Designing a minibinder for a MarR family regulator

The target is a MarR family regulatory protein from Pseudomonadota.

Target sequence: MKSLRQLLRERHEWMEARIFEGAERKGYGGITPAMSRLYGQISREPIGLSELARQMGISRQAIHKMVGEGVQAGFLELVDSEEDRRIKLVRFSLEGLRMADAARQEMESIEQELAERIGGEDLEELRRILAKAWY

Starting minibinder: MTEEQKEKLKKLYKELIEVVSKKDAGSKKNLKKIKDLLWKIAVIFVDNGDSNFKDHRPFEKLYSRYEYLKKR

Predicted complex (target, then binder):
Amino acid sequence: MKSLRQLLRERHEWMEARIFEGAERKGYGGITPAMSRLYGQISREPIGLSELARQMGISRQAIHKMVGEGVQAGFLELVDSEEDRRIKLVRFSLEGLRMADAARQEMESIEQELAERIGGEDLEELRRILAKAWY
Amino acid sequence: MTEEQKEKLKKLYKELIEVVSKKDAGSKKNLKKIKDLLWKIAVIFVDNGDSNFKDHRPFEKLYSRYEYLKKR
Repeated sequence: MKSLRQLLRERHEWMEARIFEGAERKGYGGITPAMSRLYGQISREPIGLSELARQMGISRQAIHKMVGEGVQAGFLELVDSEEDRRIKLVRFSLEGLRMADAARQEMESIEQELAERIGGEDLEELRRILAKAWY
Repeated sequence: MTEEQKEKLKKLYKELIEVVSKKDAGSKKNLKKIKDLLWKIAVIFVDNGDSNFKDHRPFEKLYSRYEYLKKR
């Protein structure tokens, strides 16, 4: 009998693989799991490198390298803070916004398929349970 | 799209047109401003489920103008 941890890992990996397949079809192939996690931390508001590193639980050196990869790939860009132009903020580029939306659309499609397989009521209950505070 | 978003979009396009029309539109300062305005417009479209913002004629024309100014 699989543990809850293993069940969650397998479901996450299945969904992640599906998202990467969809990204490849839309021309966003080659996004690593590490970069996918970085992109998932980028909101509509530009974020400072120090805060992004804190959110991801990694060093400033590591976040600088990863953000550089995102800039080189054309999905991220650095902008000056309006409050203090010495501060660099990270945001999606225009193409990054399209890539992030393509990922959202693929996730929506996967959830529609999942609702057909396990039932829409069960899917929404699962979402509700997972959204509870565990800590 | 909410009425607030429609009004914000209208103001952003107006400001963008003004900046691209300046004699020094290709300056570093103004290119940065143009890019930021395009980005804010794109966010509004994406927040409304429209990631094809580059296909909208006003956006397409202003984006093309930005690319021209950037390459100069």

All structures and binding outcomes here are computational predictions, and none comes from an assay.

1. Problem: What happens when the binder's second helix takes K32Y, K35R, V43W and D47E?

Solution: Predicted affinity falls sharply. Binder K32 and K35 lose their salt bridges to the target's D80 and E77, and the new R35 sits near a like charge, target R91. Binder E47 keeps the bridge to target R44, while W43 extends to target S43. The lost charge pairs are a plausible cause, though no mutation is isolated. The starting sequence remains the working design.

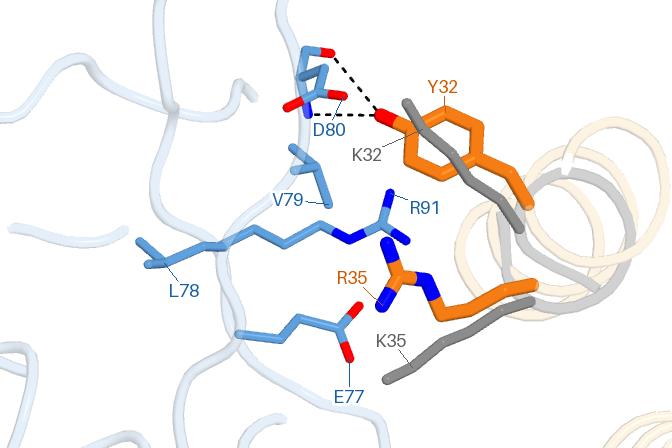
K35R and K32Y near target E77, D80 and R91, with old side chains gray, new ones orange and target residues blue. The close-ups each come from a single predicted structure, whose polar contacts are dashed; some don't hold up in repeat predictions, and the text doesn't count them.

2. Problem: How does K54H, in the loop between the binder's second and third helices, affect binding?

Solution: Predicted affinity holds about level. Histidine gives up the lysine's salt bridge to the target's E95, while binder S51 gains contact with target R98. That bridge appears dispensable here. The working design is unchanged.

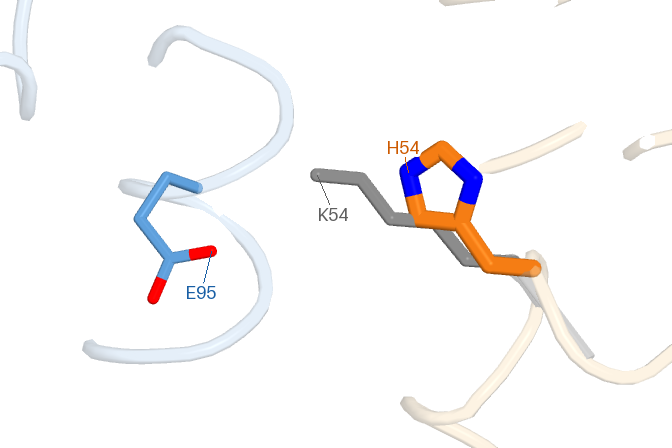
K54H beside target E95.

3. Problem: What do K35Q, A42M, V43P and D47N do together in the second helix?

Solution: Predicted affinity falls steeply. The candidate cannot be placed reliably on the target, so its contacts are unknown. It removes the charges that paired with target E77 and R44, and puts proline where valine rested against target R44 and L97. Proline may also distort the helix. The mutations are dropped.

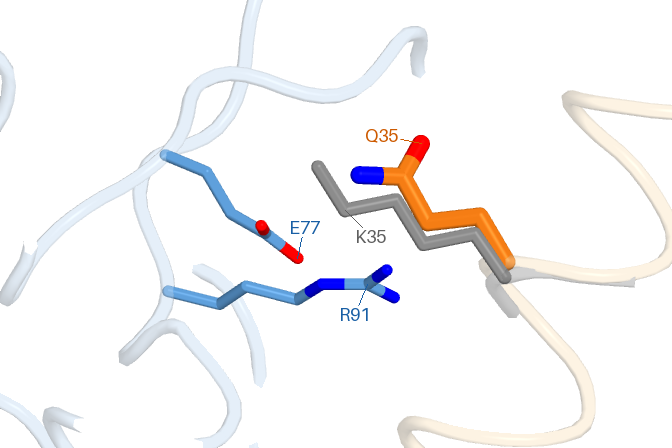
K35Q near target E77 and R91, with the candidate overlaid on the earlier design's pose.

4. Problem: What follows from K35H alone, in the same helix?

Solution: Predicted affinity rises. The lysine's salt bridge to the target's E77 becomes a hydrogen bond, and the histidine also lies against target L94. Elsewhere, binder S51 gains contact with target R98 and binder W39 leaves target P46. A compact ring that can both hydrogen-bond and pack seems to suit this spot. K35H enters the working design.

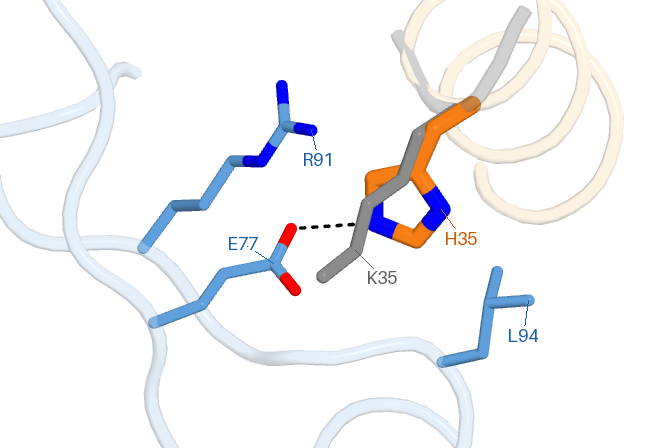
K35H with target E77, R91 and L94.

5. Problem: How does the binder respond to K32E in the second helix and G49E in the following loop?

Solution: Predicted affinity falls. Neither glutamate holds a lasting contact, and the salt bridge from binder K32 to target D80 disappears. The binder shifts, gaining contacts at target L94, L97 and R104 but losing polar links to target E77, R91 and R98. Added negative charge may be unwelcome near the target's D80 or D101. Neither mutation is kept.

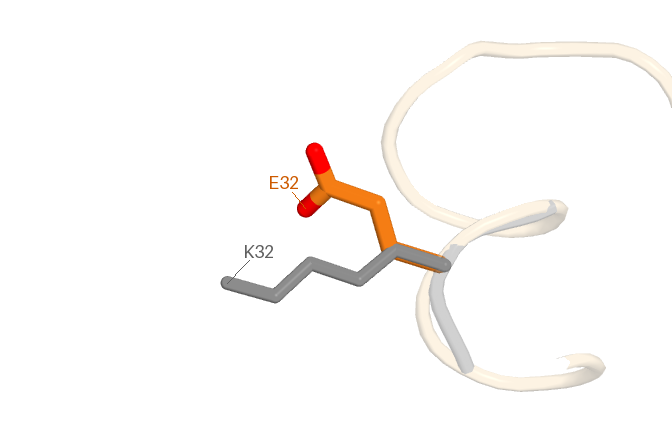
K32E, with the previous binder overlaid on the new pose and no target residue close enough to draw.

6. Problem: What comes of combining D36N in the second helix with S51A in the loop?

Solution: Predicted affinity rises. Binder N36 holds the target's R91 through a hydrogen bond in place of a salt bridge. Alanine loses the serine's hydrogen bond to target D101, but still nestles against target R98 and D101 and keeps the backbone bond to R98. A neutral amide may suit a site where target E82 lies near R91, although the credit cannot be divided. Both mutations join the working design.

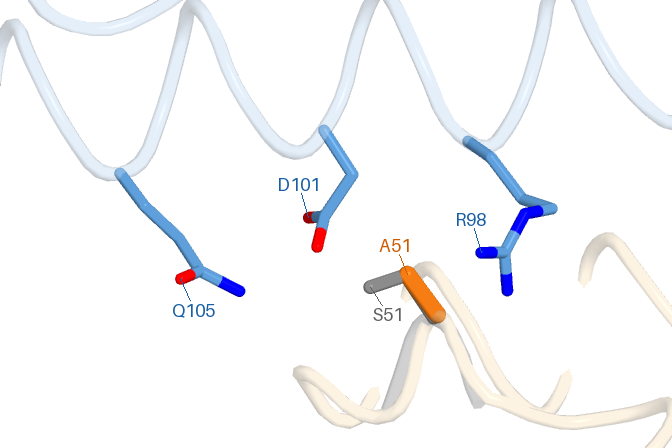
S51A beside target R98, D101 and Q105.

7. Problem: How does a candidate with H35E, V43Q, A51W and Y63V fare?

Solution: There is a large fall in predicted affinity. No trustworthy binding arrangement emerges, so explanations rest on the earlier structure. Binder E35 would face the target's acidic E77, and W51 could crowd target R98 and D101. The other mutations alter side chains that lay against target L97 and L94. The set is discarded.

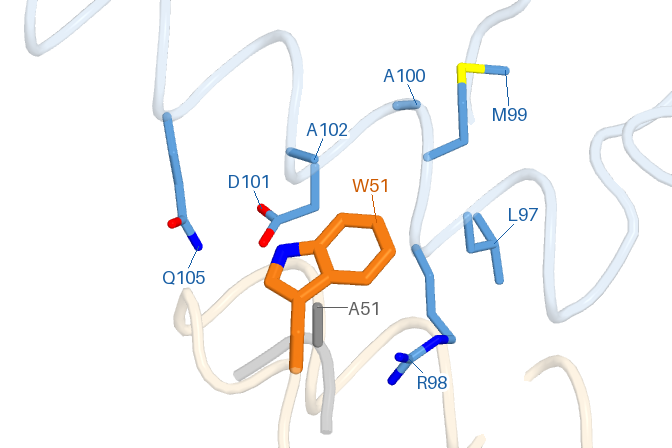
A51W near target R98, D101 and A102, with the candidate overlaid on the earlier design's pose.

8. Problem: What is the effect of F45Y in the second helix with E60K in the third?

Solution: Predicted affinity stays about the same. Neither position engages the target consistently before or after, which probably explains the tolerance, though binder K54 gains contact with target L94. The working design stands.

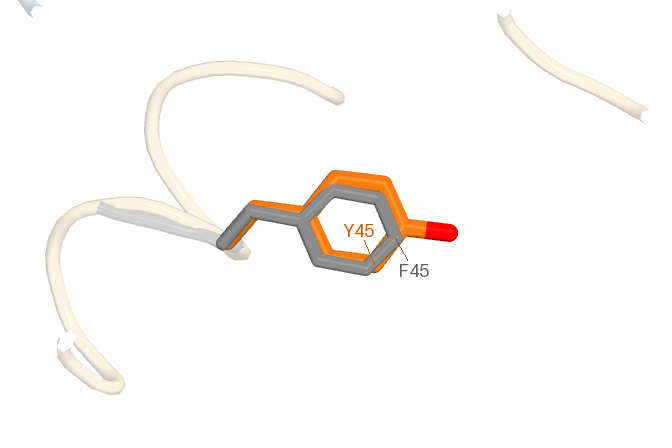
F45Y, with no target residue near enough to show.

9. Problem: What does methionine do in the binder's loop, as A51M?

Solution: Predicted affinity falls sharply. The backbone hydrogen bond to the target's R98 survives, but the residue no longer nestles against R98, lying against target D101 and A102 instead. With this mutation made alone, the likely lesson is that a long side chain fits poorly where the loop approaches the target's helix. Alanine stays.

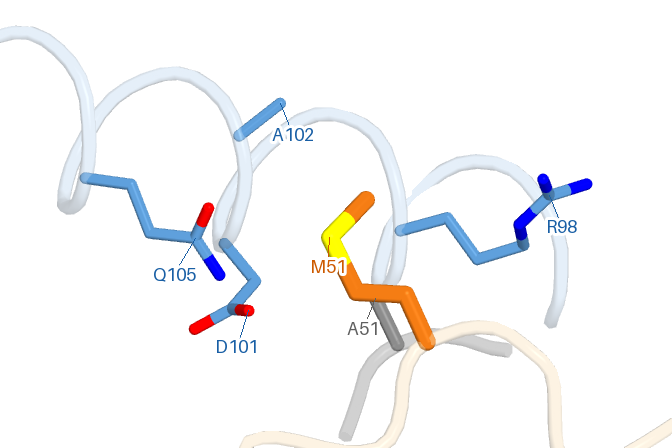
A51M among target R98, D101, A102 and Q105.

10. Problem: Does E7K, a charge reversal in the first helix, alter binding?

Solution: Predicted affinity is essentially unchanged. Neither side chain makes a persistent target contact, so the charge here seems to matter little. E7K is not carried forward.

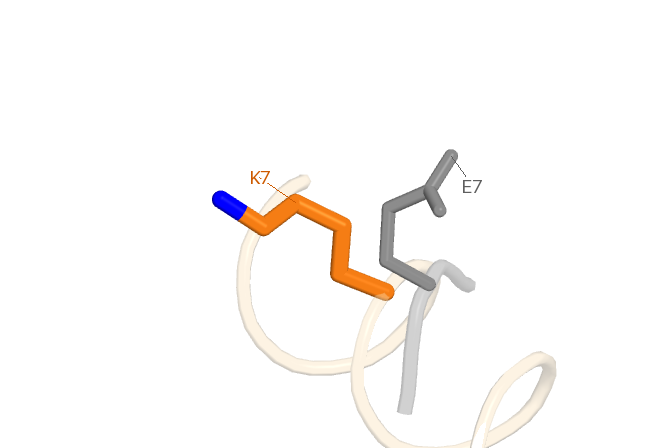
E7K, with no target residue within drawing range.

11. Problem: What does E60K do by itself in the third helix?

Solution: Predicted affinity again holds steady. Glutamate and lysine both lack a regular partner on the target, consistent with candidate 8. The working design remains as it is.

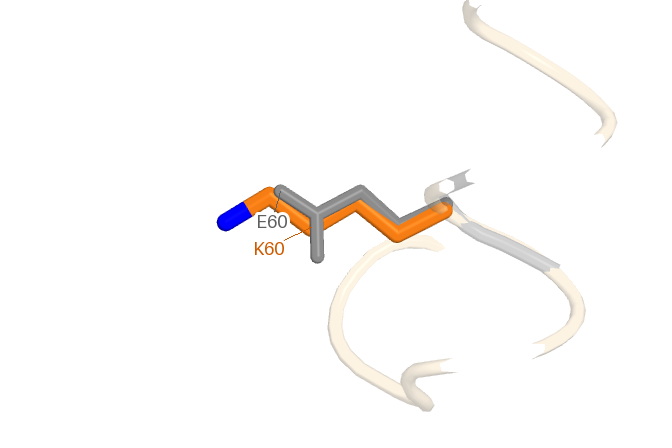
E60K, with no target residue close enough to appear.

12. Problem: What happens with N36D in the second helix and P58L in the third?

Solution: Predicted affinity falls. Aspartate restores the salt bridge to the target's R91 but also brings negative charge close to target E82. That repulsion may outweigh the bridge, in keeping with candidate 6. Binder position 58 has no lasting target contact, yet replacing proline could affect the fold, so the cause remains uncertain. Both mutations are set aside.

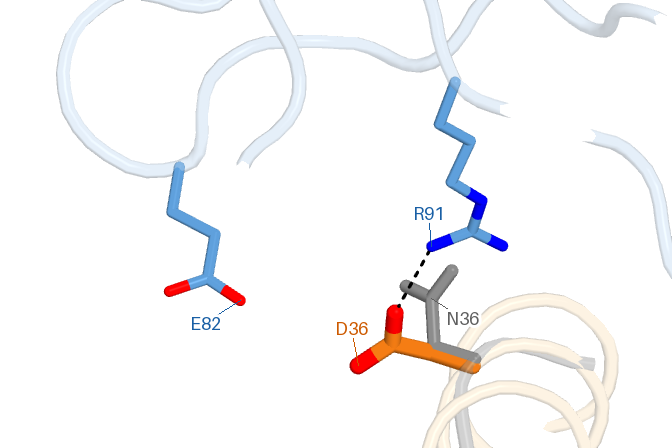
N36D with target E82 and R91.

13. Problem: How does the loop mutation K54Q compare with the working design?

Solution: Predicted affinity falls. Here the lysine only grazes the target's L94 and E95, and glutamine grazes just L94. Binder W39 also loses contact with target L97. Charge alone is an unconvincing explanation, since histidine was tolerated earlier, and these faint contacts do not settle the cause. Lysine is retained.

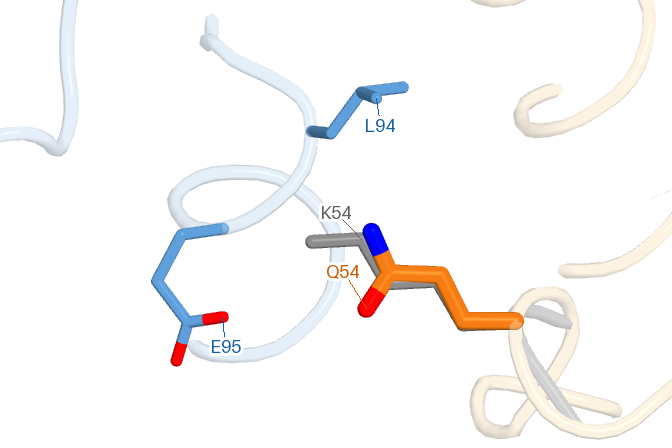
K54Q near target L94 and E95.

14. Problem: What results from K33R in the second helix?

Solution: Predicted affinity hardly moves. The mutation preserves the positive charge, and neither residue settles against the target, unlike its binder neighbor K32. The working design keeps lysine.

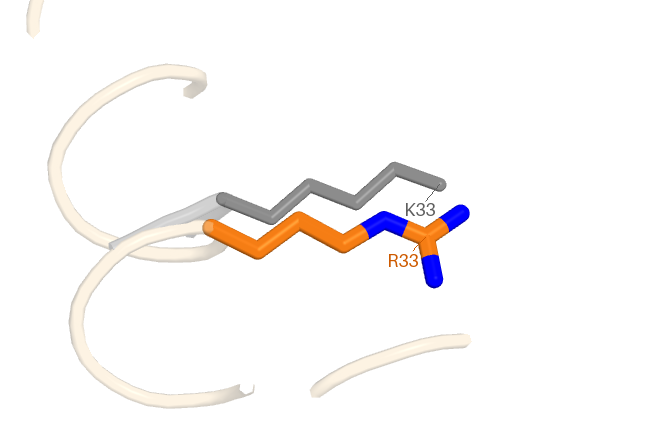
K33R, with no target residue near enough to draw.

15. Problem: What does glutamate do in the loop, as A51E?

Solution: Predicted affinity falls a long way. The backbone bond to the target's R98 persists, but the close fit against R98 and D101 is lost, and the new carboxylate sits near D101's negative charge. Repulsion probably compounds the size problem suggested by methionine. Alanine remains.

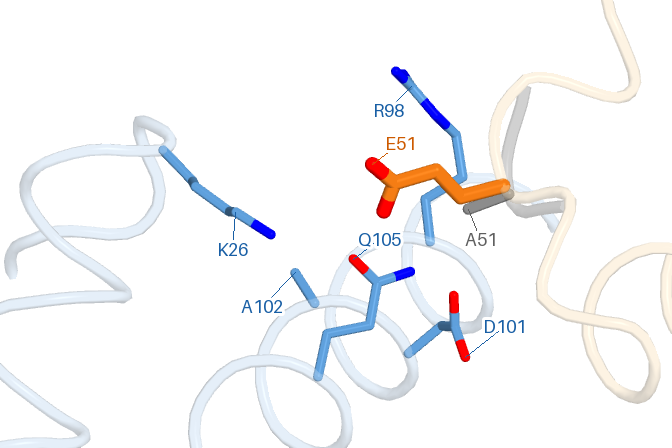
A51E near target R98, D101 and A102.

16. Problem: How do E60K, Y63L, K71S and R72Q, in the third helix and the tail, affect binding?

Solution: Predicted affinity rises. Leucine only brushes the target's L94, where tyrosine rested against it, and the other mutated positions have no regular target partner. Binder K54 regains its salt bridge to target E95. E60K alone made no clear difference, and the contacts do not reveal which mutation helps. All four pass into the working design.

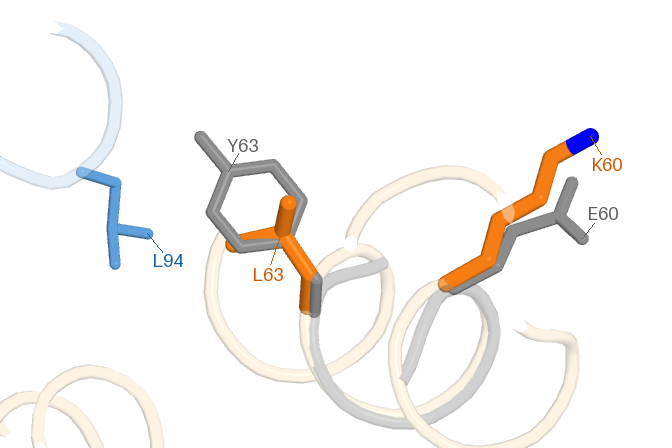
Y63L and E60K, with target L94.

17. Problem: What follows from L38Q and V43E in the second helix?

Solution: Predicted affinity falls steeply. Binder V43 lay against the target's R44 and L97, and binder L38 lightly touched target L94. Neither replacement holds a contact, and the binder shifts position. Polar side chains probably suit this leucine patch poorly, even with target R44 available to pair with glutamate. The pair is dropped.

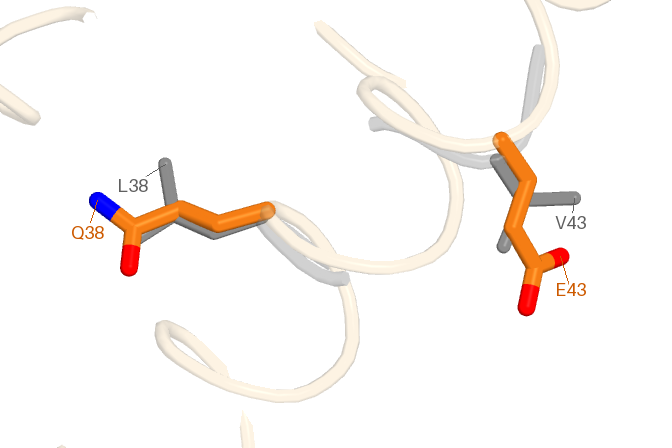
V43E and L38Q, with the previous binder overlaid on the new pose and no target residue close enough to draw.

18. Problem: How does the second helix take K32R together with L38N?

Solution: Predicted affinity falls sharply. Arginine keeps the positive charge but not the salt bridge to the target's D80. Asparagine, like leucine, just grazes target L94, but binder F59 loses its contact there. Binder L38 may help support the hydrophobic face, though either mutation could be responsible. Neither is adopted.

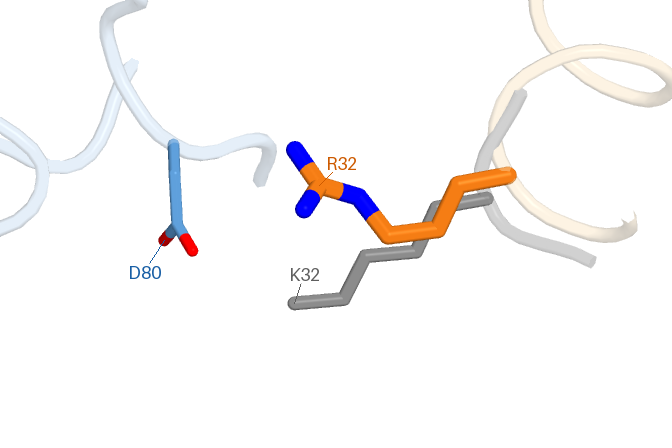
K32R near target D80.

Candidate 16 is the best design overall, carrying K35H, D36N, S51A, E60K, Y63L, K71S and R72Q. Its predicted affinity is far above that of the starting binder, and its interface is modelled with confidence.

Final sequence: MTEEQKEKLKKLYKELIEVVSKKDAGSKKNLKKIHNLLWKIAVIFVDNGDANFKDHRPFKKLLSRYEYLKSQ

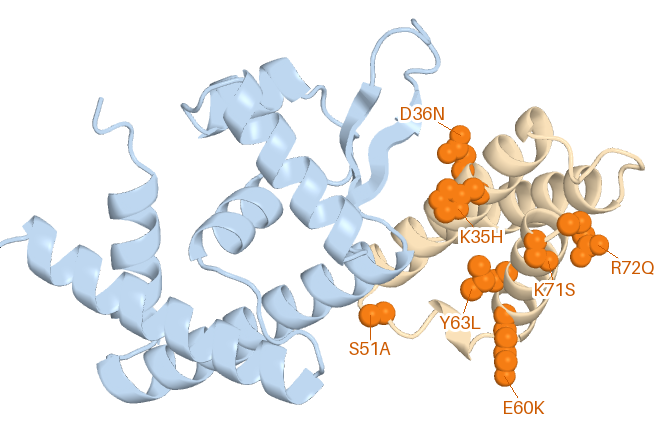
The final complex, with the target pale blue, the binder pale orange and side chains that differ from the start as orange spheres.

The predictions favor a hydrophobic face over the target's L94 and L97, supplied by binder W39, V43, F53 and F59. Binder W39 also lies against target R91 and hydrogen-bonds to the backbone of target F92, while binder V46 rests against target D101. Keeping binder 38 and 43 nonpolar looks prudent, although these positions were only mutated in combinations.

Around that face, the preferred design pairs binder K32 with target D80, binder D47 with target R44 and binder K54 with target E95. The predictions favor histidine over lysine at binder 35 for target E77 and, less certainly, neutral asparagine at binder 36 for target R91. Binder 51 appears to need a small residue, such as alanine, whose backbone bonds to target R98. The main things to avoid are bulk at that position, acidic side chains near the target's D80, E82 or D101, and polar replacements that thin the cover over its leucines.